A proline sits at the start of a short helix in our target, a PBECR2 nuclease fold domain-containing protein from Clostridium. Its ring offers a small nonpolar surface, with a methionine and leucines nearby and charged residues around them. Against this site we have a helical minibinder of 86 residues. None of these binders has been made or tested, so every structure and binding effect here is a prediction.

Target: MGKTSEYMKIGTLTKEIATLKNFKYPGKVYAAPGVLKHIQKHKDKFSKTISNNLLSTMENILNDPDYVGCAPDKEGTSLELIKRIGDNMLLAIQFDTIDNYIYVASLYPITEAKLDNRLNSKRIVKV

Starting binder: MVSKKQIEEFREEVYRRKSKFLTSENKRLLILWLRYAERKALKGGKVSFKEFKKRFIKALKEFLVFLDDETKEKIKKVLKELEKEA

A model of the two together, with the target as the first chain:
């Protein structure tokens, strides 16, 4: 009925994954048309497999991440889910406290150096 | 004034013409974009069915970003046909 009726359901964030970094809001995850278009406009940064299978890529990261993290200033309301699909692909999700839903904020590759730095700093943990 | 029935029938016809060229994932995206295009076409108040179709097709062109080059060319032909009929 609300905003999410116009969005693509990507999947469901489990409590098990959410609690790894104290995300307080397990549940359905949505992507708006605008974020999907934005991600796809940068498809030259992805493999063809990812850009041709954008939705299933997001679903796979959400369901079976290799690492889970959170930006330091967004504890409790954001997660960074990372899965190695050739590149290390990061799915950023956030909770909208006004409209009460989980949304995709971005999808992008990160380098091995960034992954290692975030592991060492404990920003991310291995699942 | 465009009616709900006119909108529904047009949206379904656009889907029928495009879906035969699309993967199942791209069909999911098309369904999302048809709803998005409908909202953009109705934004700003009441419109004729002719003006609705023109706005709808314009908004629907954004969907092309999701398609590979071969499929994009097939969908562009469908859009051109719909524009001529509008």
């Amino acid at each position: 009925m609300g905003k999410t009726s116009e969005y693509m359901k990507i999947g469901t964030l489990t409590k098990e994954i959410a609690t790894l970094k104290n995300f307080k809001y397990p549940g359905k995850v949505y992507a708006a048309p605008g974020v999907l278009k934005h991600i796809q406009k940068h498809k030259d940064k992805f493999s063809k497999t990812i850009s041709n299978n954008l939705l299933s890529t997001m679903e796979n990261i959400l369901n079976d991440p290799d690492y889970v993290g959170c930006a330091p200033d967004k504890e409790g309301t954001s997660l960074e889910l990372i899965k190695r699909i050739g590149d290390n692909m990061l799915l950023a999700i956030q909770f909208d406290t006004i409209d009460n839903y989980i949304y995709v904020a971005s999808l992008y590759p990160i380098t091995e150096a960034k992954l290692d730095n975030r592991l060492n700093s404990k920003r991310i943990v291995k699942v | 004034m465009v009616s709900k029935k006119q909108i529904e029938e047009f949206r379904e016809e656009v889907y029928r013409r495009k879906s035969k060229f699309l993967t199942s994932e791209n069909k999911r995206l098309l369904i999302l974009w048809l709803r998005y295009a409908e909202r953009k076409a109705l934004k700003g108040g009441k419109v004729s069915f002719k003006e609705f179709k023109k706005r709808f097709i314009k908004a629907l062109k954004e969907f092309l970003v999701f398609l590979d080059d071969e499929t994009k060319e097939k969908i562009k032909k469908v859009l051109k046909e719909l524009e001529k009929e509008a």

The binder's second helix lies across the target's P33, M8 and L55, while its third meets K37 and Q40. Mutations are always in the binder, and each variant is built on, and compared with, the best design so far.

We begin with E to D at position 25, R to M at position 39 and F to Y at position 66. E25 hydrogen-bonds to the target's backbone from L54 to S56, R39 forms a salt bridge with target E6, and F66 rests against target L36 and Q40. These mutations in the binding region are predicted to strongly disfavor binding. No reliable complex emerges, and the three changes share the suspicion.

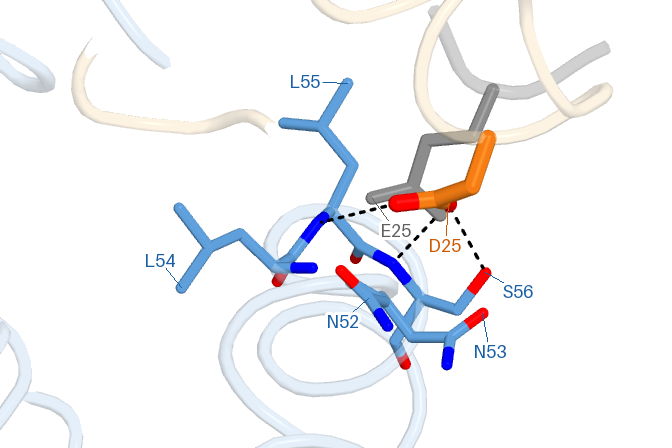
E to D at position 25 beside target residues N52 to S56, with the old side chain gray, the new one orange and the target blue. Dashes in these pictures mark polar contacts in a single prediction; the text follows the consensus of the predictions, so the two can differ.

Next come R to I at position 28 and V to T at position 65. R28 touches the target's M8 and L55 and pairs with its E59, while V65 lies against its Q40 and K41. As a pair, these appear far less favorable in the model, which finds no convincing fit. Either the lost charge or the added polarity could be responsible.

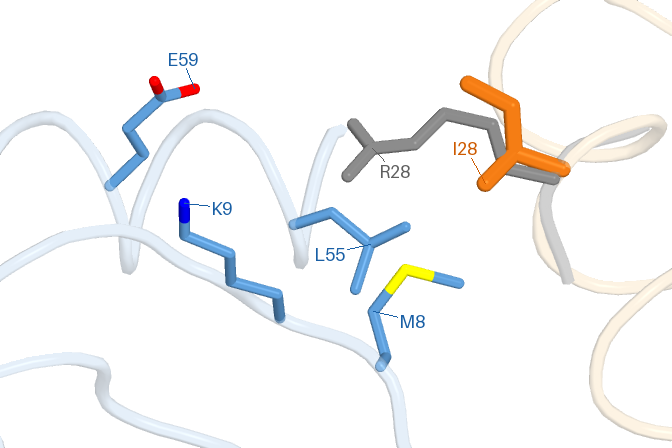
R to I at position 28, with target M8, L55 and E59.

Another variant combines E to D at position 25 with R to G at position 28, both neighbors of target L55. Predicted recognition is much poorer, with no settled binding mode. Glycine removes a side chain and tends to destabilize helices, which may suffice to explain it.

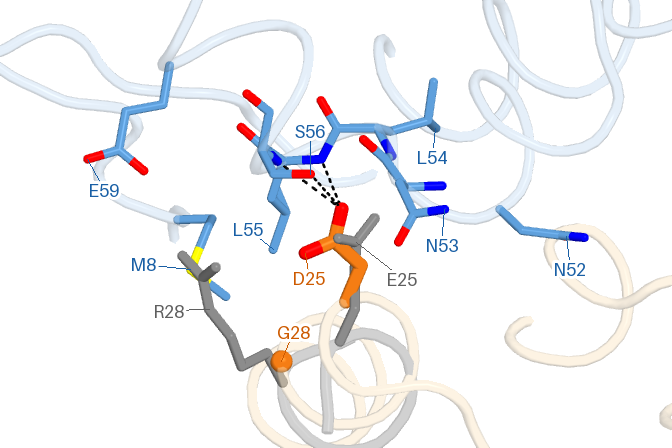
E to D at position 25 and R to G at position 28, near target M8, L55 and E59.

L to H at position 67 changes a loop residue that only grazes the target's K43. Computed binding suffers badly, and the placement becomes uncertain. So slight a contact does not explain the loss.

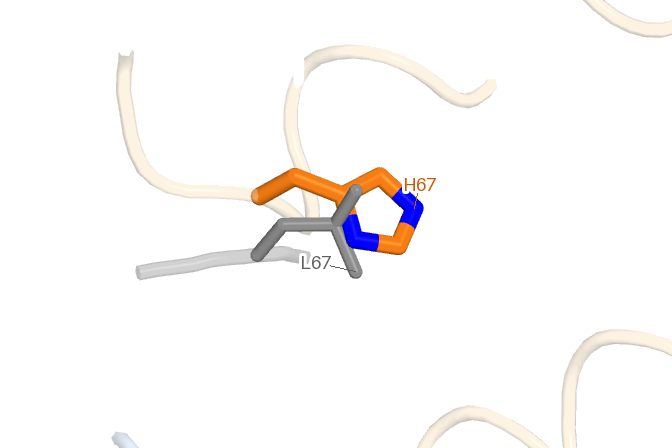
L to H at position 67, with no target residue near enough to draw.

F to V at position 66 replaces the third-helix ring that covers target L36 and Q40. This mutation is predicted to strongly disfavor binding, leaving no dependable complex. Valine is probably too short to cover that surface.

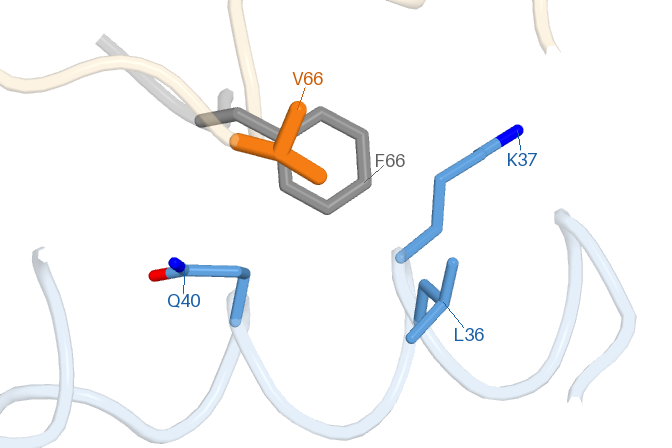
F to V at position 66, with target L36, K37 and Q40.

L to F at position 32 alters the second helix where it meets the target's Y7, M8 and P33. On its own, it appears to favor binding in the model, and we carry it forward. The ring keeps those contacts and reaches target L36, likely filling the nonpolar patch better. The binder also gains hydrogen bonds from R39 to the backbone of target E6 and from L67's backbone to target K43, though R28 loses its salt bridge.

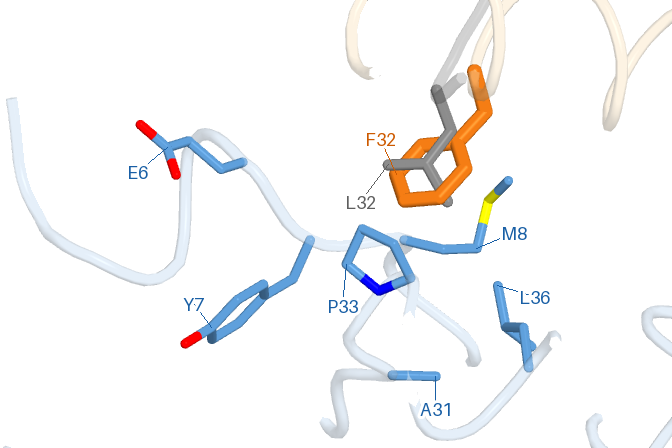
L to F at position 32, among target Y7, M8, P33 and L36.

Now take E to I at position 25 and L to W at position 67, whose old residues bond to the target's L54 to S56 backbone and K43, respectively. Predicted recognition is far poorer than in the best design so far, with no trustworthy placement. Isoleucine's side chain cannot accept hydrogen bonds, and tryptophan may be too bulky.

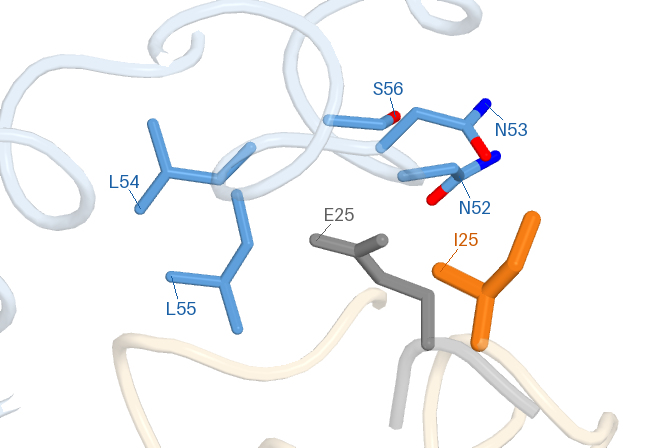
E to I at position 25, overlaid on the earlier design beside target N52 to S56.

F to V at position 32 comes with E to K at position 62. F32 covers the patch around target P33, and E62 forms a salt bridge with target K37. Modelled binding suffers greatly. Valine loses the target's Y7 and L36, and lysine puts a positive charge beside K37, so both plausibly hurt.

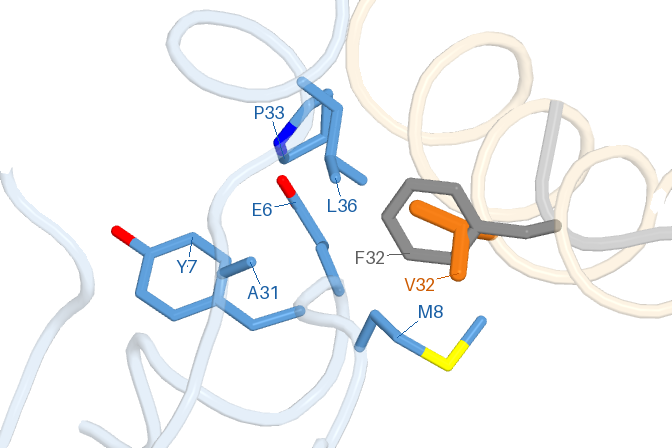
F to V at position 32, among target Y7, M8, P33 and L36.

The next variant makes L to E at position 29, R to Q at position 39 and F to I at position 66. The old residues meet the target's L55, E6, and L36 with Q40, respectively. Together the mutations are predicted to strongly disfavor binding, and no clear complex forms. Possible causes are a charge against leucine, a lost salt bridge and a missing ring.

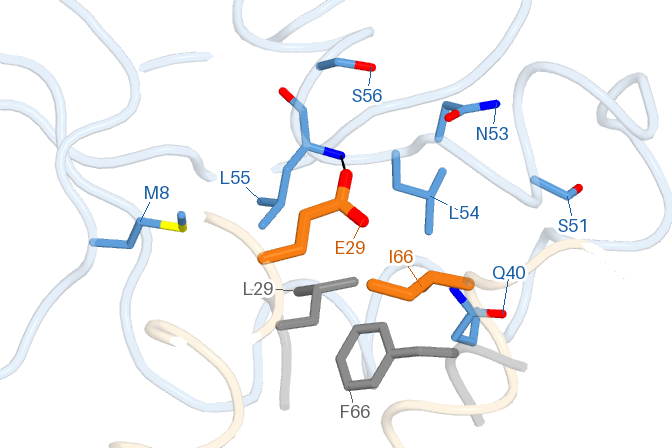
F to I at position 66 and L to E at position 29, with target Q40 and L55.

Then come E to F at position 25, W to V at position 33 and Y to L at position 36. E25 holds the target's backbone, while W33 and Y36 both touch its P33. This set appears highly unfavorable in the model, which cannot place the binder reliably. Losing the hydrogen bonds or the rings around the proline could account for that.

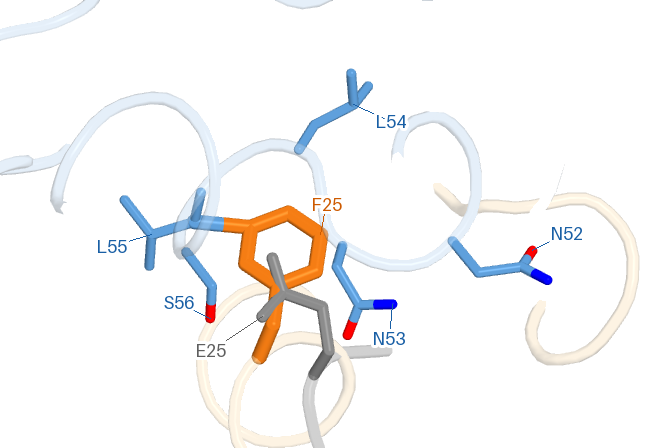
E to F at position 25, beside target N52 to S56.

T to N at position 23 joins E to D at position 25 and I to V at position 75. Of the old residues, only E25 steadily touches the target, around L55. Predicted recognition improves, and all three are kept. N23 hydrogen-bonds to the backbone of target N52. D25 holds the backbone bonds and adds one to the side chain of target S56, as acids often do at the start of a helix. V75 makes no steady contact, and the R28 salt bridge returns. The credit cannot be divided, but aspartate is evidently tolerated in this setting.

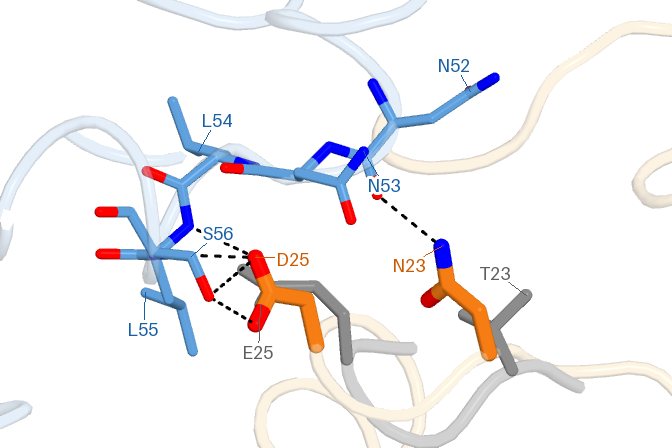
E to D at position 25 and T to N at position 23, beside target N52 to S56.

Y to L at position 36 and E to K at position 62 change partners of the target's P33 and K37. Computed binding suffers. Leucine still touches the proline, but lysine hardly meets K37, and binder R39 loses its bonds to target E6. The missing salt bridges are a likely cause.

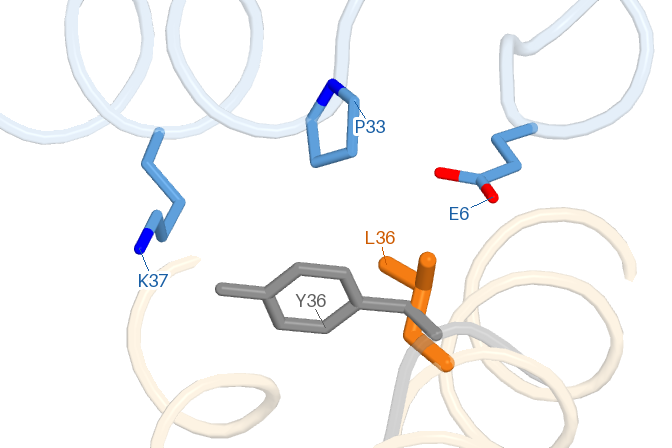
Y to L at position 36, with target E6, P33 and K37.

L to F at position 67 affects the loop residue whose backbone bonds to target K43. It is predicted to disfavor binding. That bond disappears, and binder F66 loses touch with target L54, suggesting that a ring here unsettles the loop.

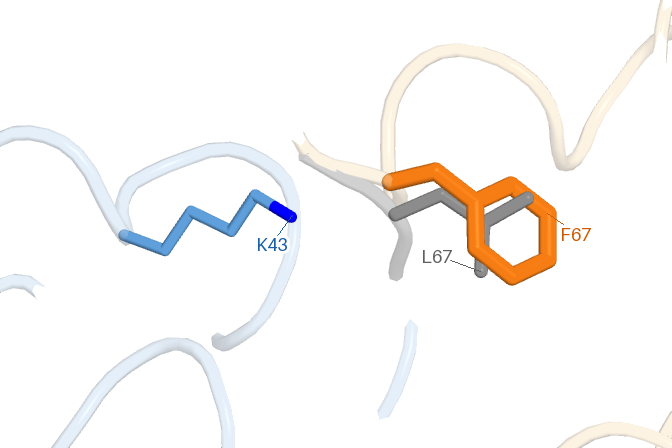
L to F at position 67, beside target K43.

N to A at position 23 replaces the amide bonded to the backbone of target N52. Taken alone, it appears to weaken predicted binding sharply. Alanine makes no steady contact, which argues that this hydrogen bond matters.

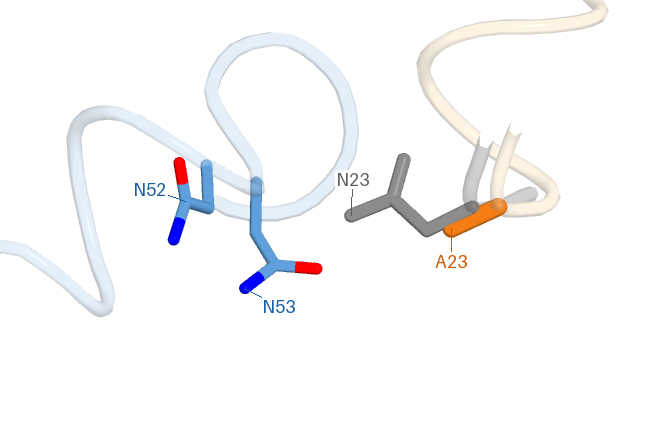
N to A at position 23, with target N52 and N53.

D to L at position 25 is paired with V to S at position 65. D25 bonds to the target's L54 to S56, and V65 lies against its K37, Q40 and K41. Modelled recognition is far poorer. Serine gains a hydrogen bond to target Q40, but the binder shifts, and positions 23 and 25 both lose their bonds to the target's backbone. That anchor probably needs polar side chains.

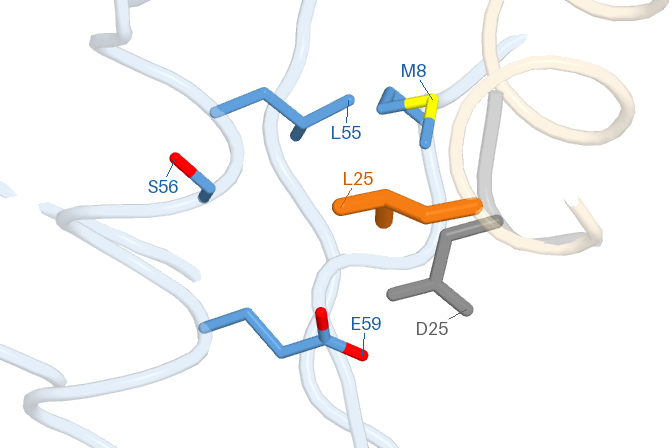
D to L at position 25, shown in overlay with target M8, L55, S56 and E59.

K to L at position 18 comes with R to K at position 28. K18, in the first helix, has no steady target contact, while R28 touches target L55 and pairs with E59. Predicted binding improves, and both mutations stay. K28 still touches L55 but drops the salt bridge, and L18 makes no steady contact, so the contacts do not explain the gain.

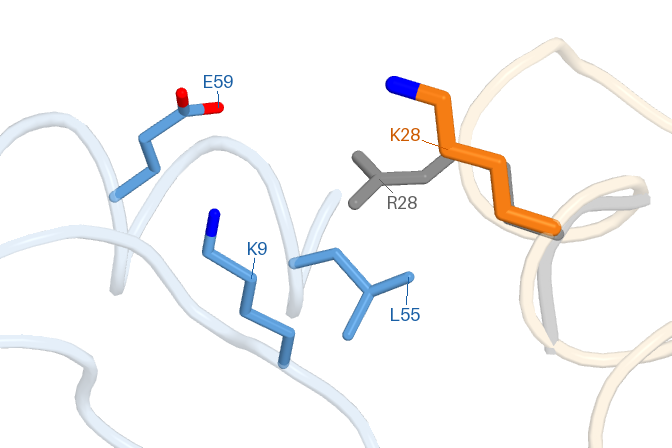
R to K at position 28, with target K9, L55 and E59.

N to Q at position 26 lengthens a side chain that only brushes target N52. Its predicted influence on binding is about neutral, so N26 stays. Glutamine makes the same glancing contact.

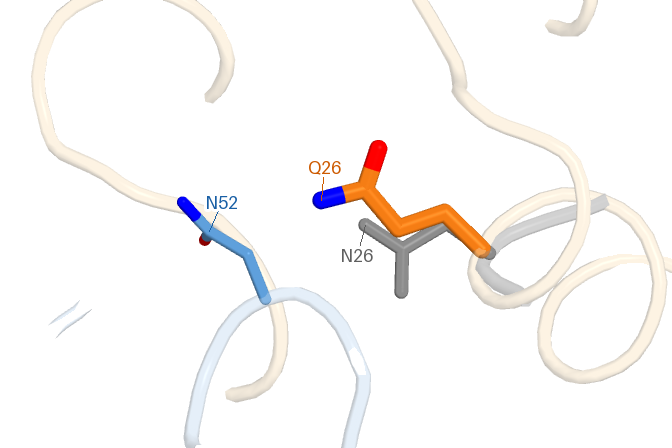
N to Q at position 26, beside target N52.

The best design overall carries L18, N23, D25, K28, F32 and V75. It is predicted to bind far better than the start, with a confidently modelled interface.

Final binder: MVSKKQIEEFREEVYRRLSKFLNSDNKKLLIFWLRYAERKALKGGKVSFKEFKKRFIKALKEFLVFLDDETKEKVKKVLKELEKEA

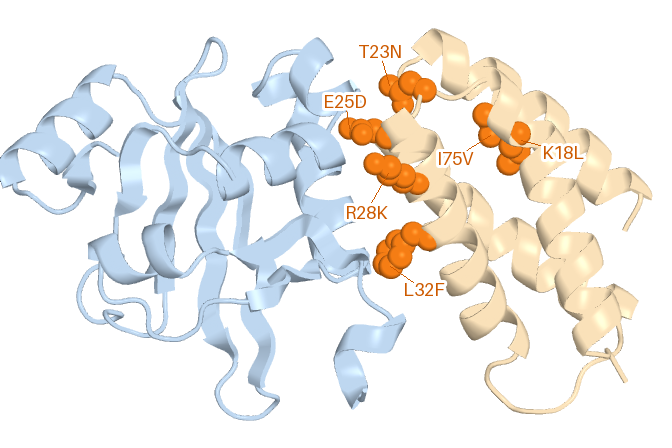
The final complex, with the target pale blue, the binder pale orange and the mutated side chains as orange spheres.

The predictions favor a nonpolar center held by polar anchors. The center is phenylalanine at binder position 32, against the target's Y7, M8, P33 and L36, with W33 and Y36 also meeting the proline. Binder F66 and V65 cover the surface around target Q40. At one edge, asparagine at binder position 23 and an acid at 25 bond to the target's backbone at N52 and around L55, whose side chain meets binder K28 and L29. Binder R39 and E62 complement the target's E6 and K37, whereas a salt bridge to its E59 seems dispensable.

The predictions argue against alanine at binder position 23, valine at 66, and histidine or phenylalanine in place of L67. Nonpolar residues at 25, a small residue at 32 and lysine at 62 also look unfavorable, though these were only tried alongside other mutations.